Side-chain substitutions in a minibinder against a lipocalin-like protein

A site that mixes aromatic and aliphatic side chains with charges and exposed backbone poses a double problem: a binder must cover the nonpolar surface while leaving each polar group a partner or access to water. The target here, a lipocalin-like domain-containing protein from Bacteroidota, presented such a site across its strands, loops and short helices. The binder was a 73-residue protein with four helices. All structures and binding outcomes below were computed, with no measured affinities behind them.

Target sequence: MKTICTLLLSAMALASCQQKTNSTDTSDNQLIGTWKLVSSKVITKGDTSETFPVPNREMIKMFTDKEFAFFNHNIRATSKDSTVFSAGSGTYELKGEEYTEHLTYCNYREWENHDFHFKLKLKNDTLIQTGVEKIDSLGIDQEIIEIYVKK

Starting binder sequence: QPSLWERVLRFLRNSPKLQERYAGAEAHVRRIADEIQAAGGTDEEIDAAVNEAARTDPELFDLLVLYQRAENR

Each mutant carried one substitution in the running best, which at first was the starting design.

Mutant 1. K17R: predicted binding deteriorated sharply versus the running best. In binder helix 2, K17 had donated a hydrogen bond to the backbone of target D136 and rested against target L138. Arginine kept the positive charge, but the mutant could not be placed reliably on the target, so its contacts were unknown. The broad guanidinium group may have fitted this stretch of backbone less well than the compact amine of lysine. K17 was retained.

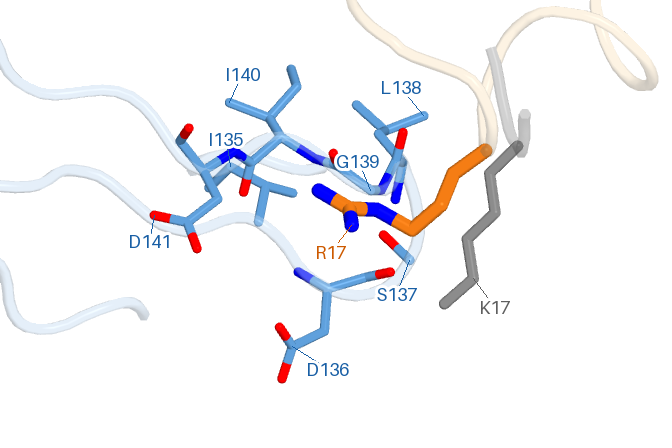
K17R overlaid on the earlier pose near target D136, S137 and L138, with the old side chain gray, the new one orange and target residues blue. Throughout, dashed lines are the polar contacts of just the one model drawn; a bond that most other predictions lack is treated as absent in the text.

Mutant 2. With R10L, the binder was predicted to rank far below the running best. R10, in binder helix 1, had only grazed target S49, and the leucine mutant gave no dependable model of the complex. So small a contact did not explain so large a loss. Possibly this polar edge of the target suited a long, charged side chain better than a hydrocarbon. Arginine stayed.

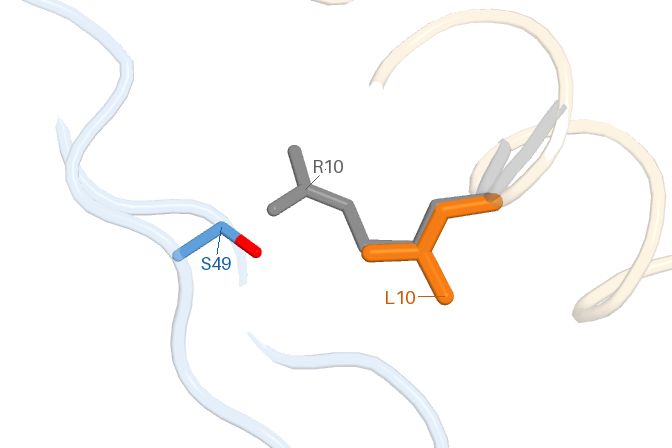
R10L superimposed on the earlier pose beside target S49.

Mutant 3. Evaluating N14D suggested poorer predicted binding to the target. N14, in binder helix 1, had lain against target T44 and made a backbone hydrogen bond to target K45. The binding geometry of the mutant was uncertain. Aspartate has nearly the shape of asparagine, but it cannot donate a side-chain hydrogen bond, and its charge may have been unwelcome near target D47. The substitution was dropped.

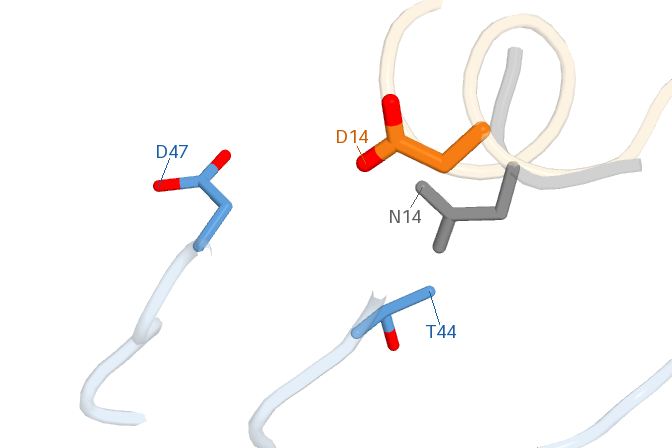
N14D laid onto the earlier pose, with target T44 and D47.

Mutant 4. The modelled interaction between the target and the E71A mutant benefited from the substitution. In binder helix 4, E71 had leaned on target T51 and formed a backbone hydrogen bond with it, whereas alanine scarcely reached that residue. Elsewhere, binder Q68 gained a hydrogen bond to target R57, while binder N14 and R69 lost their packing against target T44 and Y108, respectively. The glutamate had formed no salt bridge with the target, so its removal may have spared the cost of partly burying an unpaired charge. E71A became part of the running best.

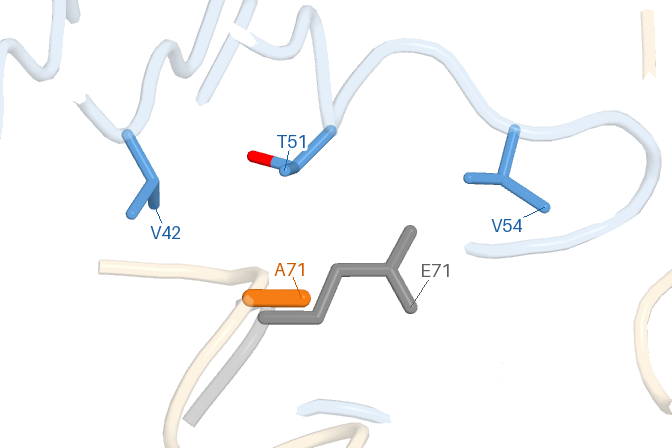
E71A with target V42, T51 and V54.

Mutant 5. Predicted binding with Q68Y worsened greatly. From binder helix 4, Q68 had hydrogen-bonded to target R57 and the backbone of target N72, while fitting against target N72 and V84. No trustworthy arrangement emerged for the tyrosine mutant. A glutamine amide can donate and accept hydrogen bonds in a small space, and a bulky, rigid ring probably could not reproduce that geometry. Q68 was kept.

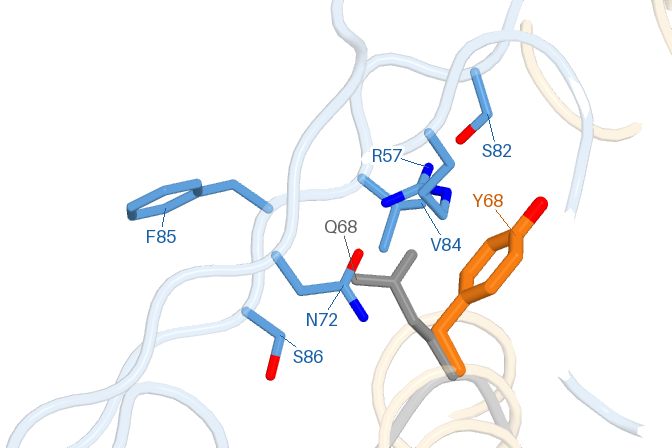
Q68Y overlaid on the earlier pose among target R57, N72, S82 and V84.

Mutant 6. Introducing R73E into the binder markedly lowered its predicted affinity. R73, the binder's last residue, had formed a salt bridge with target E133 and lain against target I144. The mutant could not be positioned with confidence, but reversing the charge would be expected to turn attraction to E133 into repulsion. The running best was unchanged.

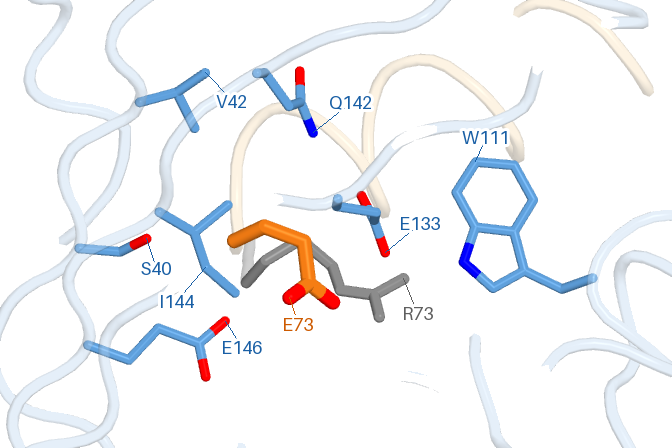
R73E superimposed on the earlier pose near target E133, I144 and E146.

Mutant 7. Q68K: computed binding fell far below that of the running best. The substitution removed the helix 4 amide that had linked target R57 to the backbone of target N72, and no reliable complex was obtained. Lysine is flexible, but its charged amine cannot accept a hydrogen bond and would be repelled by R57. Together with the tyrosine result, this suggested that the position needed both the size and the neutral polarity of glutamine, which remained in place.

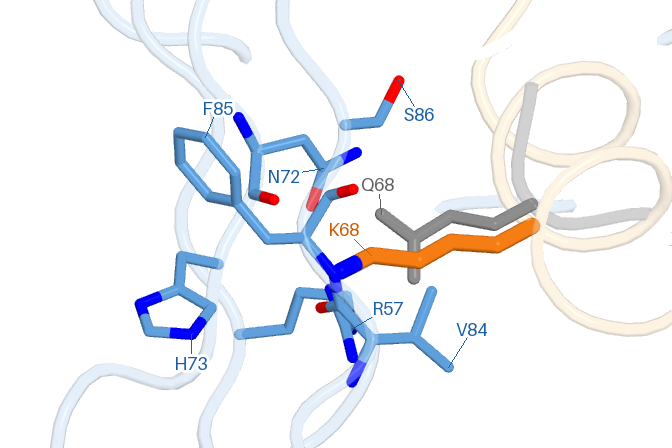
Q68K laid onto the earlier pose, with target R57, N72 and V84.

Mutant 8. With R21P, the design was expected to bind far more weakly than the running best. In binder helix 2, R21 had paired with target E110 and touched target L138. The model left the mutant's placement unresolved. Besides removing the charged side chain, proline removes a backbone hydrogen-bond donor, so it may have distorted the helix that presented binder K17 and L18 to the target. It was not carried forward.

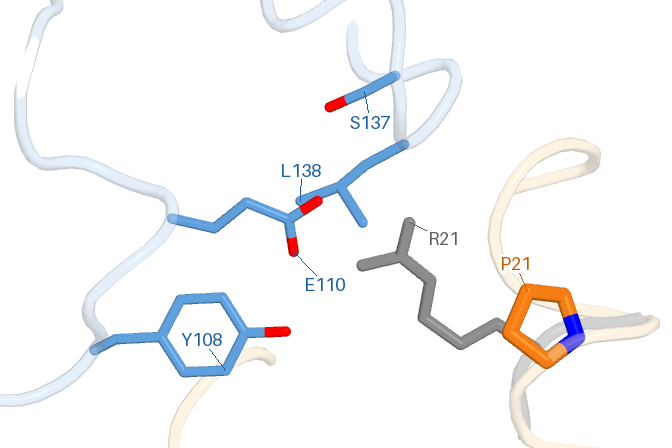
R21P overlaid on the earlier pose beside target Y108, E110 and L138.

Mutant 9. Assessment of N72R pointed to poorer predicted binding. Binder N72, just beyond helix 4, had made only glancing contact with target T51 and the target's own N72. Arginine added a hydrogen bond to the backbone of T51, but it brought a positive charge close to target R57, and binder R73 lost its contact with target I144. Repulsion, disturbance of the neighbouring residue, or both may have outweighed the new bond. Asparagine was retained.

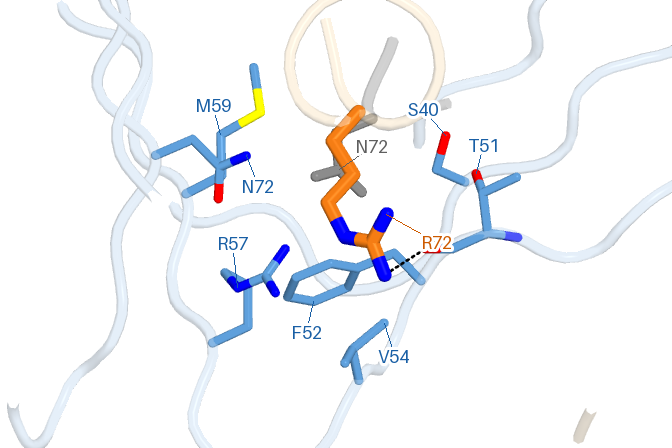
N72R with target T51, R57 and N72.

Mutant 10. The predicted interaction between the target and the S15N mutant strengthened. In the loop between binder helices 1 and 2, S15 had hydrogen-bonded to the backbone of target L138 and sat against target G139. Asparagine only brushed target G139 and I140, and binder R21 and L66 also lost their packing with L138. However, binder R10 gained a salt bridge to target D47, a hydrogen bond to the backbone of target T48 and contact with target S49. The benefit thus seemed indirect, perhaps arising from a small shift of helix 1 toward that strand. S15N joined E71A in the running best.

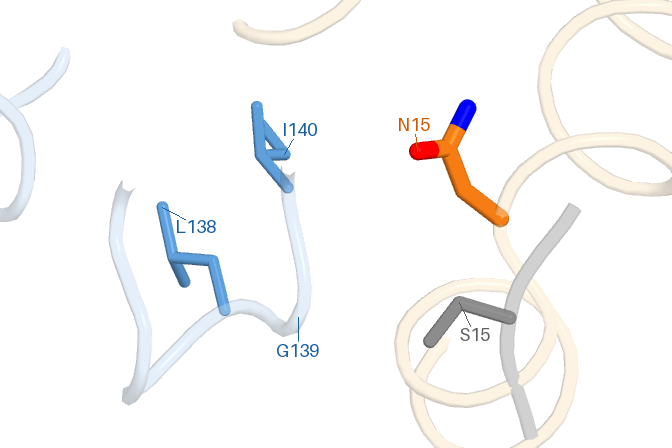
S15N beside target L138, G139 and I140.

Mutant 11. Modelled binding with N72E worsened. In the running best, binder N72 had made a backbone hydrogen bond to target N72. Glutamate exchanged this for a salt bridge with target R57, while binder R10 lost its salt bridge to target D47 and its packing against target S49. Both charges had now fared worse at this position, each with losses elsewhere, which suggested that complementing R57 mattered less than preserving the rest of the interface. The substitution was discarded.

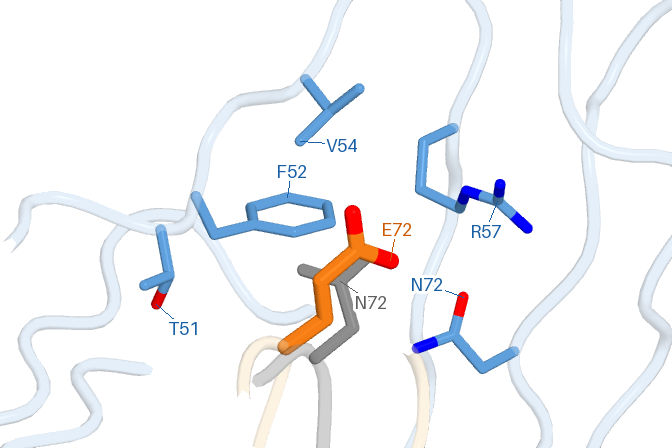
N72E with target T51, R57 and N72.

Mutant 12. Introducing A70E into the binder greatly lowered its computed affinity. In binder helix 4, A70 had nestled against target W111 and made a backbone hydrogen bond to target Q142. The mutant had no well-defined binding mode. Glutamate was probably too large for the space beside the tryptophan, and it may also have placed a negative charge near target E133. Alanine stayed.

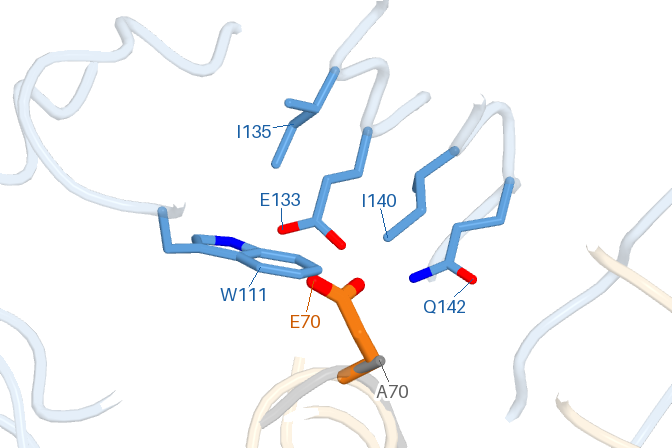
A70E superimposed on the earlier pose among target W111, E133 and Q142.

Mutant 13. E44D: predicted binding improved over the running best. E44, in binder helix 3, had formed a salt bridge with target K80. Aspartate kept that bridge and also packed against the lysine, as binder D47 now did. Binder A48 lost its packing with K80, and binder A71 its packing with target T51. The acid, shorter by one methylene group, may have held the lysine more snugly at less cost in side-chain freedom. E44D was carried forward with S15N and E71A.

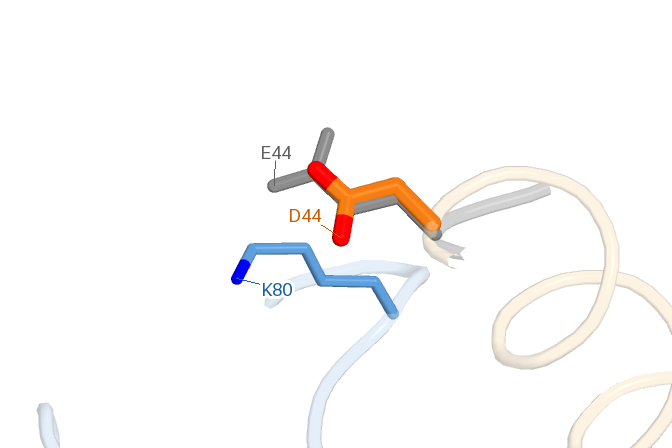
E44D beside target K80.

Mutant 14. With R69P, the binder was predicted to rank far below the running best. R69, in binder helix 4, had lain among target F70, C106, Y108 and W111, a largely aromatic surface well suited to the long chain and flat cationic head of arginine. No credible placement was found for the mutant. Proline could not be expected to fill that space, and it probably also bent a helix that bore much of the interface. R69 was kept.

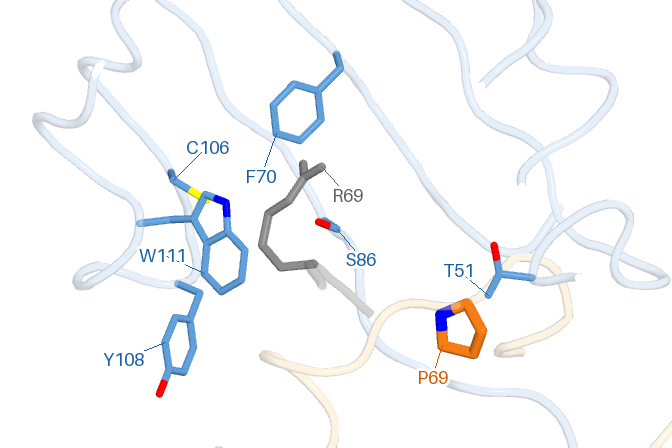
R69P laid onto the earlier pose, with target F70, C106, Y108 and W111.

Mutant 15. Evaluating R21K suggested essentially unchanged predicted binding. The salt bridge from binder helix 2 to target E110 disappeared, and lysine merely skimmed target L138. Binder D62 gained a hydrogen bond and packing with target Y108, and binder A71 regained packing with target T51, while binder F11 and V65 lost contact with target I140 and N107, respectively. The bridge therefore appeared dispensable or replaceable, consistent with proline at this position having acted through the backbone. With no clear gain, the running best kept R21.

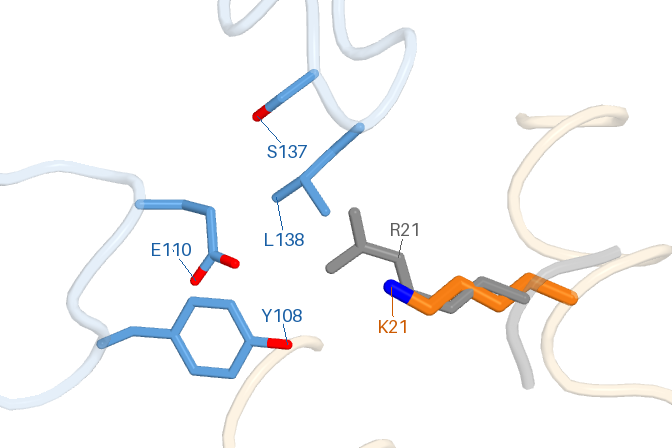
R21K near target Y108, E110 and L138.

Mutant 16. The computed interaction between the target and the N14R mutant suffered severely. In binder helix 1, N14 had rested against target T44 and D47 and hydrogen-bonded to the latter. Arginine stayed in contact with target D47, formed a salt bridge with it and bonded to the backbone of T44. Binder A48 and L64 also gained contact with target K80 and V84, respectively. Binder R10, however, lost its bridge to target D47 and its hydrogen bonds to target S49 and the T48 backbone. The new arginine apparently competed with R10 for the same carboxylate, and it was not retained.

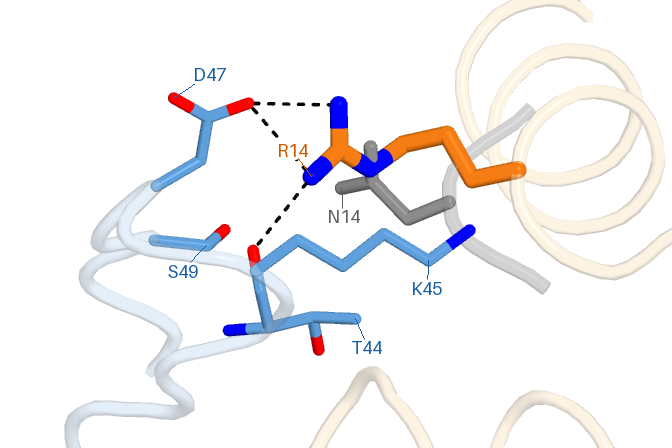
N14R with target T44, K45, D47 and S49.

The best design overall was mutant 13, which combined S15N, E44D and E71A. Its predicted binding was far better than that of the starting design, and its interface was modelled with confidence.

Final binder sequence: QPSLWERVLRFLRNNPKLQERYAGAEAHVRRIADEIQAAGGTDDEIDAAVNEAARTDPELFDLLVLYQRAANR

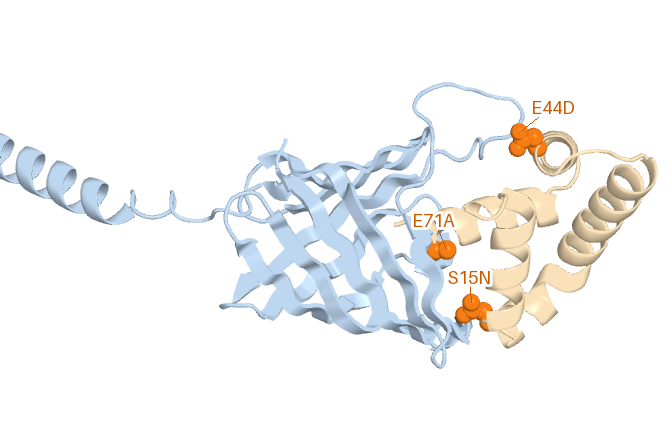
The whole final complex, with the target pale blue, the binder pale orange and the side chains changed by S15N, E44D and E71A as orange spheres.

For this target, the predictions favored a binder anchored by helix 4 and its tail: a neutral amide at position 68 for target R57, arginine at 69 against the aromatic patch, a small residue at 70 beside target W111, and a positive charge at 73 for target E133 and E146. Nonpolar binder V65 and L66 covered target Y108, although neither was varied. In helices 1 and 2, the preferred residues were arginine at 10 and asparagine at 14, both facing target D47, and lysine at 17 for the backbone of target D136 and S137. Binder position 21 accepted either arginine or lysine. A short acid at 44 suited target K80, while asparagine at 15 and alanine at 71 were favored despite making little side-chain contact.

The predictions disfavored proline in the contacting helices, leucine at binder position 10, arginine at 17, tyrosine or lysine at 68, glutamate at 70, 71 or 73, and a charge of either sign at 14 or 72. They also argued against adding a salt bridge where it came at the expense of polar contacts already in place.